The target is a CENP-V/GFA domain-containing protein from Pseudomonadota.

Target sequence: MTDHATADHTDTAQTSDLTGSCLCGAVTINISETPKRIGLCHCLDCRKHHGAAFYAAAVFEREQVDVGGTTHSYQGRHFCPTCGSSVYAISGAEIEVHLGALDRANQWRPNYELWCKNREDWLGDIAKCVRWQENRPAQH

Starting minibinder sequence: LAERLRNDAEVREYTREQRRELFRLVRAEWRRLGLPPRTPAARRVGRRIARAFLAGLRARLRAAGVSPEAMARFEPFFRGNENHFN

The two are predicted to dock like this:
């Protein structure tokens, strides 16, 4: 209440804090955690679900991302039933928040790309990004 | 304010700013009270803050002369943020 001066605390909380939503705003996303990894996927399933030449997401443990609103899903890919926006995917214990759902651009850089066998050849290189022809090798 | 909310894109840009501010206030209060974000207590606090924030925003938009038709453009944003903490 006296603290509209969150500017005094902005350096830490605001650099890690992000919000997101679907296009219409009915699905909401609140993030205060650093993602485990950030990557692109060029597989045709991702392309078909997004209607785009690739998929880009930041991956978290499911419980680290605070989501709200009602989504529908197809095989773990969640979208807003009102406006159609694909917002995140849930796979096992992980949630993949689409970079396109974030309220700010340029917050995170991808560090890997999957299914590069389908990568459109007009896409330029992404510096410091590990390319896999299909999925990443399993990790422990 | 009303003159900057003439179309859907301008409304969406404004609502992104407002969503960021709402959650900044909620996160600050959760941190002050030591509440983990996904607990029932945290959600009750978030809901109370969201209700006050959104009521204040509606009042400010009306005071700025935003028409009922233009207010309808905000409805999914109000619904989404009001329901986030349910």
């Amino acid at each position: 209440m006296t603290d509209h001066a969150t500017a005094d605390h902005t350096d830490t909380a605001q650099t890690s804090d992000l919000t997101g939503s679907c296009l219409c705003g009915a699905v909401t996303i609140n993030i205060s955690e650093t993602p485990k990894r950030i990557g692109l996927c060029h597989c045709l399933d991702c392309r078909k679900h997004h209607g785009a030449a690739f998929y880009a997401a930041a991956v978290f443990e499911r419980e680290q991302v605070d989501v709200g609103g009602t989504t529908h899903s197809y095989q773990g890919r969640h979208f807003c039933p009102t406006c159609g926006s694909s917002v995140y995917a849930i796979s096992g214990a992980e949630i993949e928040v689409h970079l396109g759902a974030l309220d700010r651009a340029n917050q995170w850089r991808p560090n890997y790309e999957l299914w590069c066998k389908n990568r459109e050849d007009w896409l330029g290189d992404i510096a410091k990004c590990v390319r896999w022809q299909e999925n990443r090798p399993a990790q422990h | 304010l009303a003159e900057r909310l003439r179309n859907d894109a301008e409304v969406r840009e404004y609502t992104r700013e407002q969503r960021r501010e709402l959650f900044r206030l909620v996160r600050a209060e959760w941190r002050r009270l030591g509440l983990p974000p996904r607990t029932p207590a945290a959600r009750r606090v978030g809901r109370r803050i969201a209700r006050a924030f959104l009521a204040g925003l509606r009042a400010r938009l009306r005071a700025a002369g935003v028409s009922p038709e233009a207010m309808a453009r905000f409805e999914p944003f109000f619904r989404g943020n009001e329901n986030h903490f349910n």

None of these binders has been made or tested, so every structure and binding effect below is a prediction.

Round 1 makes the replacements R19K and R31N in the starting design, and predicted affinity is lower. In the binder's first helix, Lys19 keeps Arg19's packing on target Thr19, hydrogen bond to Ser21 and salt bridge with Asp103, and adds a bond to the Gly20 backbone. Position 31 has no steady contact either way. Binder Arg27 loses its packing on target Asp17 and its bond to Asn30, which may account for the decline. The starting design remains the parent, the best so far.

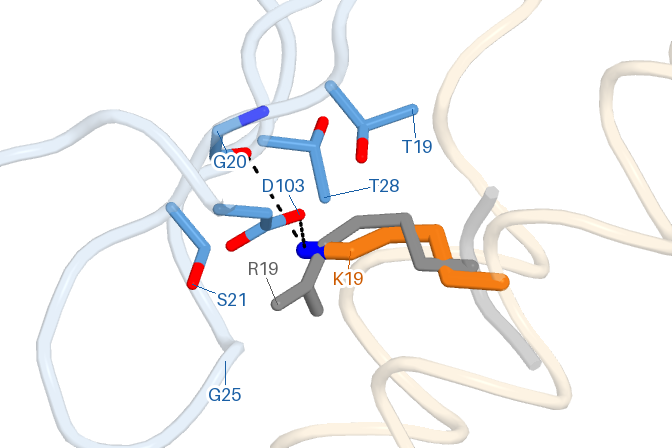
R19K near target Thr19, Gly20, Ser21 and Asp103, with the old side chain gray, the new one orange and target residues blue. The close-ups each come from a single predicted structure, whose polar contacts are dashed; the description keeps to bonds found in a majority of the models.

Round 2 pairs R20E with H84L, and the model finds the variant more likely to bind. Binder Arg20 sat near the like charge of target Arg104; Glu20 forms a salt bridge with it and packs on Thr19, though it also lies near the negative Asp103. In the third helix, Leu84 keeps the histidine's packing on target Thr28, Asp66, Val67 and Gly68 but cannot make its hydrogen bonds to Thr28 and Asp66. Turning repulsion into attraction is the likelier source of the gain, although neither replacement is tried alone. Both pass into the new parent.

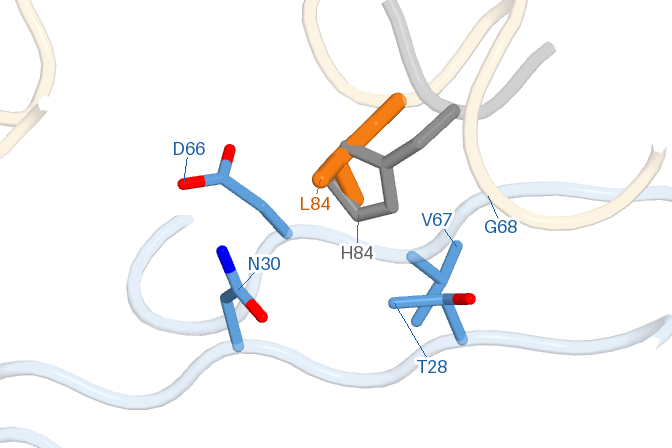
H84L beside target Thr28, Asp66, Val67 and Gly68.

With R19Y, E20D and F85Y in round 3, predicted affinity is far lower. The model cannot place this binder with confidence, so its new contacts are unknown. Tyrosine lacks the charge that pairs binder Arg19 with target Asp103, and aspartate has less reach than Glu20 toward Arg104. Binder Phe85 only grazes the target, making the first two replacements the stronger suspects.

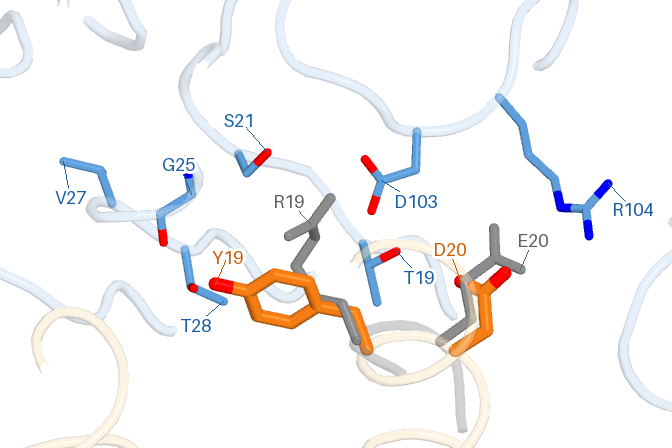
R19Y and E20D, laid onto the parent's pose, near target Thr19, Ser21, Asp103 and Arg104.

Round 4 tries R19Q, R43L and P76F. The variant is much less likely to bind, by the model, and has no reliable pose. Neutral side chains cannot sustain the salt bridges from binder Arg19 to target Asp103 or from Arg43, in the second helix, to Asp66. A bulky ring also replaces the compact Pro76 that rests on target Cys24 and Ala26. Any of these could be responsible.

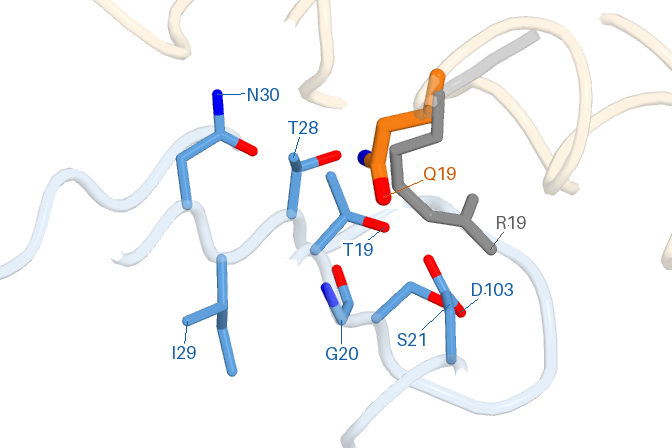
R19Q, laid onto the parent's pose, near target Thr19, Ser21 and Asp103.

R16E and L84R follow in round 5, where predicted affinity falls steeply. No convincing complex emerges. Binder Arg16 packs on target Asp103, so a glutamate there would bring like charges together. Arginine at 84 might pair with target Asp66, but may be too long for the surface that leucine and histidine both cover.

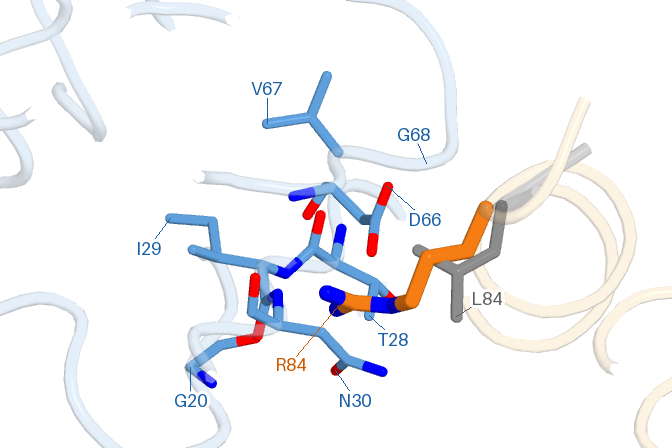
L84R, laid onto the parent's pose, beside target Thr28, Asp66, Val67 and Gly68.

Round 6 introduces R19S and R79S, leaving the binder far less likely to bind, by the model. Ser19 still packs on target Thr19 but loses the hydrogen bond to Ser21 and the salt bridge with Asp103, apparently needing both length and charge. In the third helix, Ser79 gives up the arginine's bond to target Thr82 and only brushes Ala26 and Gly69.

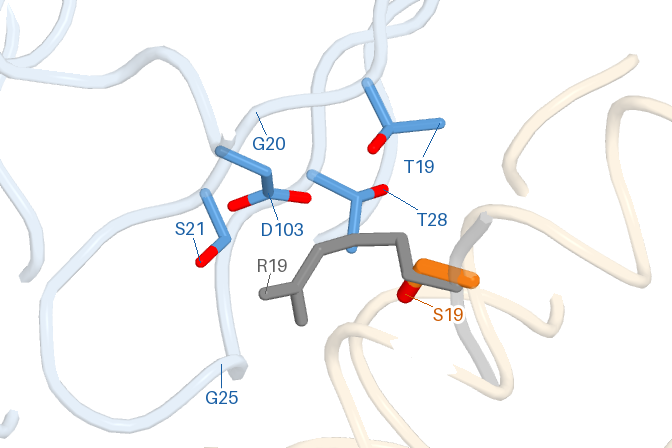
R19S near target Thr19, Ser21 and Asp103.

For L84F and F85V, in round 7, predicted affinity is much lower. Phe84 leaves the leucine's site on target Thr28, Asp66, Val67 and Gly68 and rests on Asn30, while Val85 now packs on Asp66. Binder Asn83 also loses its bond to the backbone of target Gly69. The shift suggests that a six-membered ring fits poorly at 84.

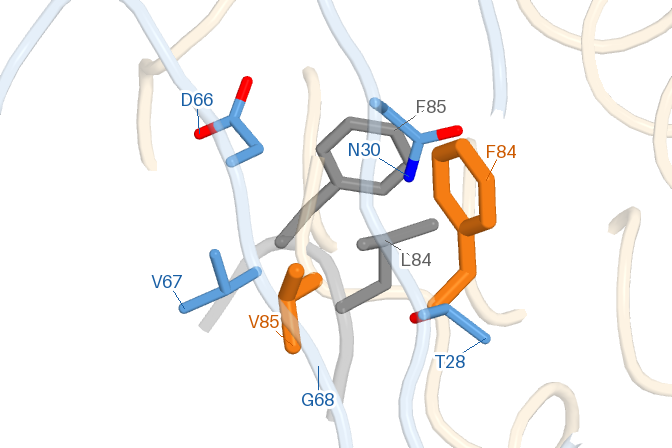
L84F and F85V near target Thr28, Asn30, Asp66 and Gly68.

Round 8 combines R24Q, R27E and L84Y, and by the model binding becomes far less likely. The pose is uncertain. Binder Arg24 has no steady contact to lose, but Arg27 lies against target Asp17 and Ser32, where a glutamate would probably be repelled by the acid. Tyrosine at 84 may share phenylalanine's difficulty with size.

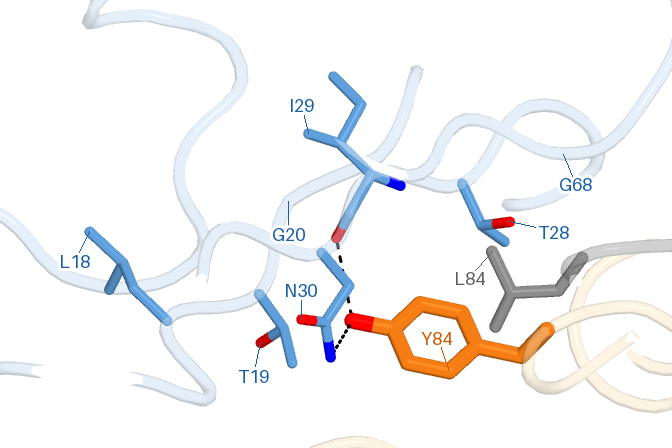
L84Y, laid onto the parent's pose, near target Thr19, Thr28, Asn30 and Gly68.

In round 9 the replacements are R19K, R79I and N83M. Predicted affinity drops sharply, and the model settles on no dependable arrangement. The hydrophobic side chains cannot reproduce the hydrogen bonds from binder Arg79 to target Thr82 or from Asn83 to the Gly69 backbone. Lys19 keeps its charge and held its contacts in round 1, so the size of this loss is hard to assign.

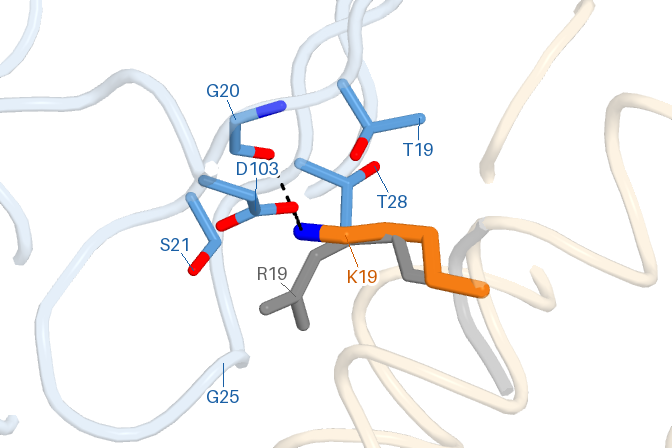
R19K near target Thr19, Ser21 and Asp103.

Round 10 brings P36K, N83Q and L84H, and predicted affinity is higher. The restored His84 keeps the leucine's packing and regains hydrogen bonds to target Thr28 and Asp66, plausibly suiting this partly polar surface better. Gln83 loses the bond to target Gly69, and neither it nor Lys36, in a loop, holds a steady contact. Along the first helix, binder Arg27 recovers its bond to target Asn30 and Arg31 gains a salt bridge with Asp17. The credit cannot be divided among the replacements, and all three join Glu20 in the new parent.

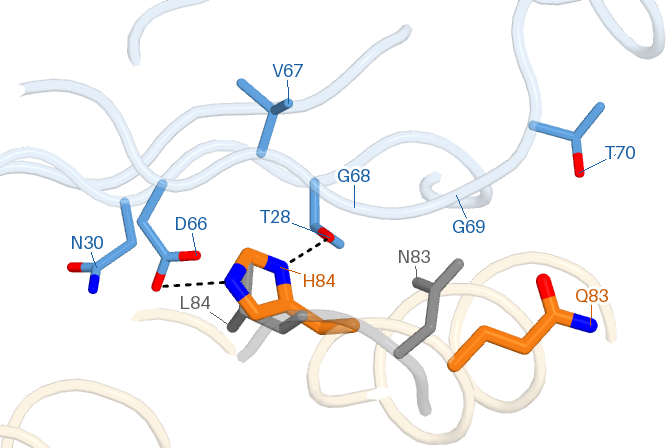
L84H and N83Q near target Thr28, Asp66, Gly68 and Gly69.

Round 11 applies R16D, E20P and F77M, which make the design much less likely to bind, by the model. Asp16 puts a negative charge against target Asp103. Pro20 packs on target Thr19 but forfeits the salt bridge with Arg104, and proline tends to disrupt a helix. Binder Arg31 also loses its salt bridge. Met77 packs on target Cys24 and Gly25, which the phenylalanine only skimmed, and forms a backbone hydrogen bond with Cys24, but this does not rescue the variant.

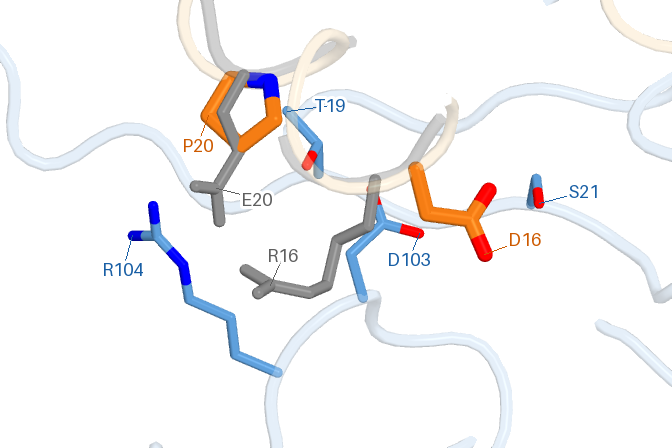
E20P and R16D near target Asp103 and Arg104, with the parent laid onto the new pose.

Predicted affinity for round 12's F23Y, F77L and R79V is far below the parent's. Without a trustworthy pose, only the old contacts offer clues. Binder Phe23, in the first helix, packs on target Thr19 and Asn30, where an added hydroxyl may not fit. Valine removes the bond from position 79 to target Thr82 and, being branched near the backbone, is less suited to a helix.

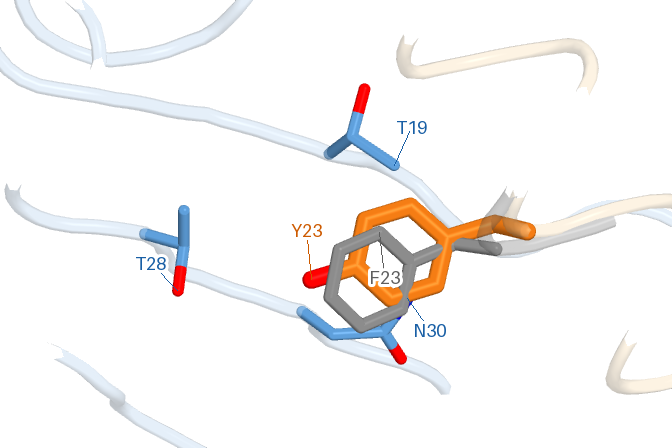
F23Y beside target Thr19, Thr28 and Asn30.

Round 13 makes F23R and G80Q; the model rates binding far less likely. It finds no well-defined complex. Arginine trades the flat, nonpolar ring on target Thr19 and Asn30 for a flexible, charged chain. Binder Gly80 just meets target Gly25, Ala26 and Thr28, so there may be little room for a glutamine.

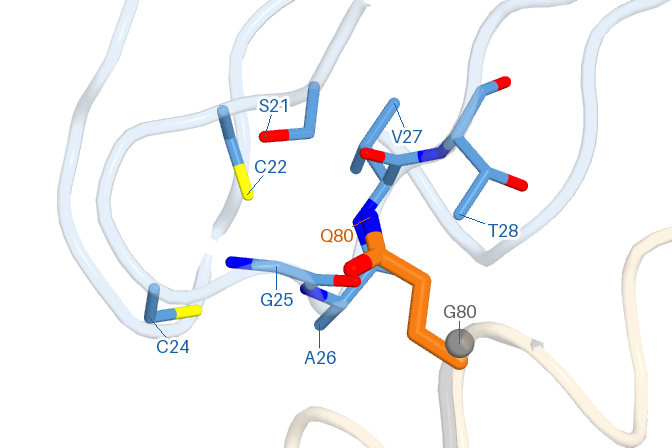
G80Q, laid onto the parent's pose, near target Gly25, Ala26 and Thr28.

R16L, F23L and R38L make up round 14, and predicted affinity is greatly reduced. The binder's placement is unresolved. Leu23 stays hydrophobic but lacks the ring's broad face. Leucines also replace binder Arg16, against target Asp103, and the loop residue Arg38, against Asp66, removing positive charge beside each acid. Any relief of the repulsion between Arg38 and target Arg62 appears insufficient.

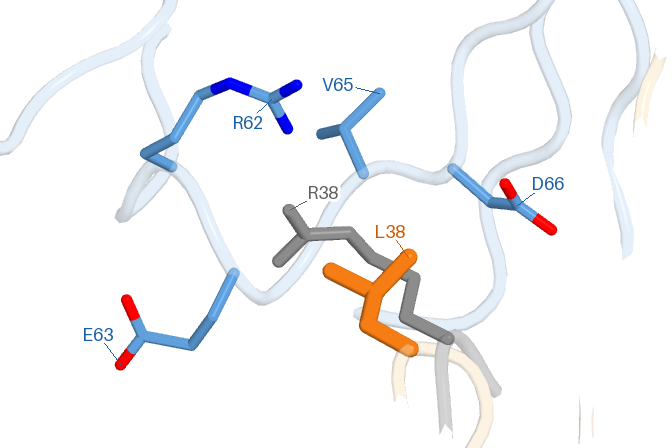
R38L near target Arg62, Glu63 and Asp66.

Round 15 tries E20D with H84L. By the model, the result is far less likely to bind, and no pose is secure. Leucine gives up the hydrogen bonds to target Thr28 and Asp66, yet it was tolerated in round 2. That casts suspicion on Asp20, also present in round 3, which may fall short of target Arg104 while staying near Asp103. The two losses could also compound.

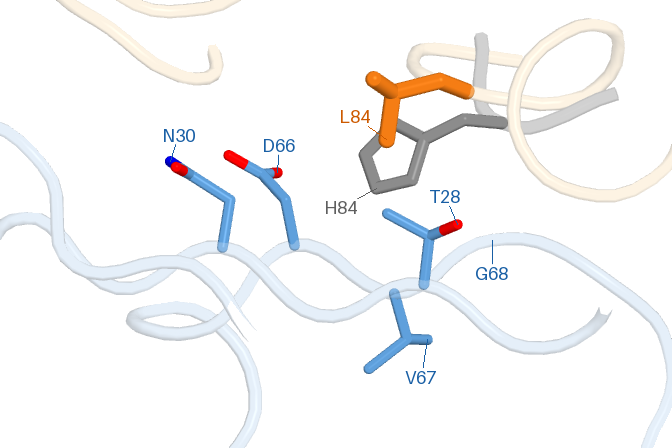
H84L beside target Thr28, Asp66, Val67 and Gly68.

With P76V, F77Y and R79W in round 16, predicted affinity ends up much lower. The model offers no firm pose. All three sit in the third helix, where Pro76 packs on target Cys24, Phe77 grazes Cys24 and Gly25, and Arg79 bonds to Thr82. Larger rings could crowd this edge of the interface, but the old contacts do not single out a cause.

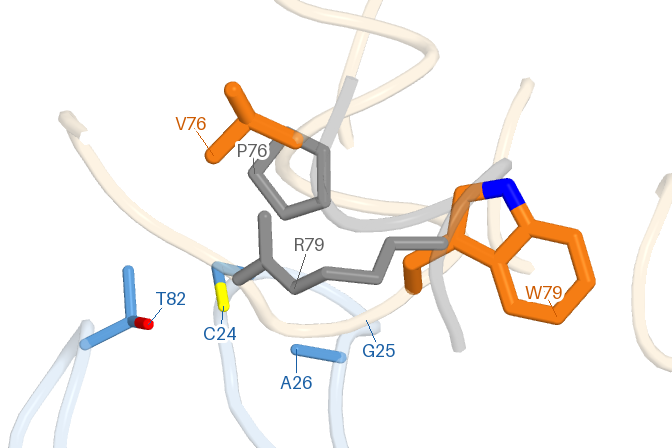
R79W and P76V, laid onto the parent's pose, near target Cys24, Ala26 and Thr82.

Round 17 combines F23Y, R38E and F77G, and the variant is much less likely to bind, by the model. Its position on the target is unclear. Glu38 could attract target Arg62 but would face Asp66, and glycine at 77 may loosen the third helix. Tyr23 recurs from round 12, strengthening the suspicion that the site on target Thr19 and Asn30 prefers phenylalanine.

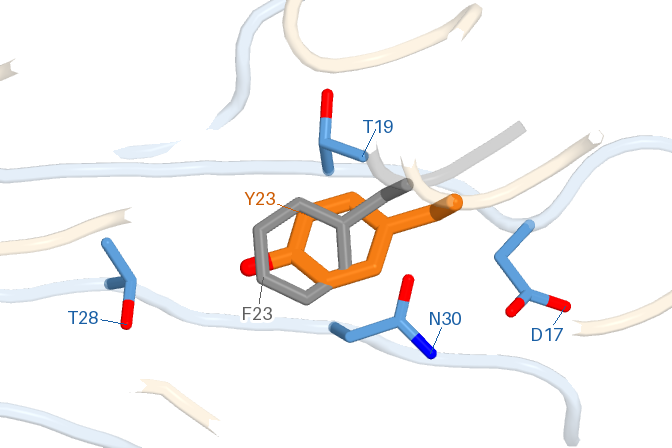
F23Y beside target Thr19, Thr28 and Asn30.

Round 18 introduces R19A, R27M and N81K, with a large fall in predicted affinity. No reliable complex is modelled. Alanine cannot make Arg19's links to target Ser21 and Asp103, and methionine lacks the group through which Arg27 bonds to Asn30. Binder Asn81 makes only glancing contact with target Thr28, so the lost arginines seem the likelier cause.

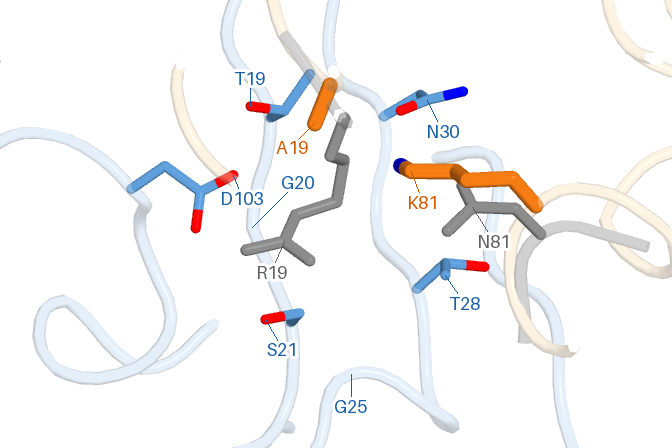
R19A and N81K near target Ser21, Thr28, Asn30 and Asp103.

Round 19 makes R79K and N81V, and predicted affinity is about the same. Lys79 loses the bond to target Thr82, Val81 brushes Thr28 just as the asparagine did, and binder Pro37 gains packing on target Asp66. The Thr82 bond therefore looks dispensable, and the earlier losses involving position 79 may owe more to the accompanying replacements or to the missing charge. The parent stays.

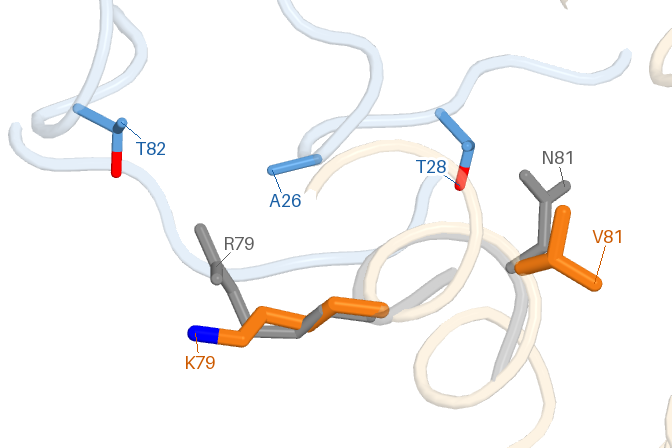
R79K and N81V near target Ala26, Thr28 and Thr82.

The best design is that of round 10, which differs from the start by R20E, P36K and N83Q. Its modelled interface is confident, and its predicted affinity is far higher than the starting design's.

Final sequence: LAERLRNDAEVREYTREQREELFRLVRAEWRRLGLKPRTPAARRVGRRIARAFLAGLRARLRAAGVSPEAMARFEPFFRGNEQHFN

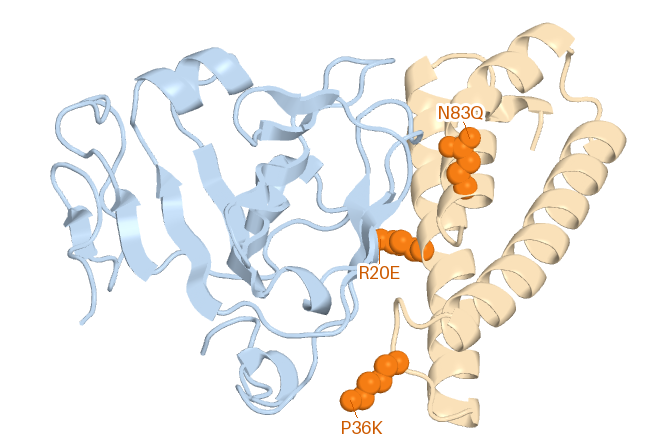
The final complex, with the target pale blue, the binder pale orange and the side chains that differ from the start as orange spheres.

The predictions favor a first helix that matches the target's charges. Binder Arg19 bonds to target Ser21 and pairs with Asp103, Arg16 packs on that same acid, and Glu20 reaches Arg104. Further along, Phe23 lays a nonpolar ring on target Thr19 and Asn30, while Arg27 and Arg31 meet Asp17. In the third helix, the predictions favor histidine at 84, which both packs on and bonds to target Thr28 and Asp66, with leucine tolerated in one background. Small residues at 76 and 80 appear to suit the target surface from Cys24 to Thr28, and binder positions 36, 79, 81 and 83 allow some variation.

Because replacements always come in groups, the cautions for individual positions are inferences. The predictions argue against replacing Arg19 or Phe23, placing acids at 16 or 27, putting aspartate or proline at 20, and using arginine or a large aromatic side chain at 84.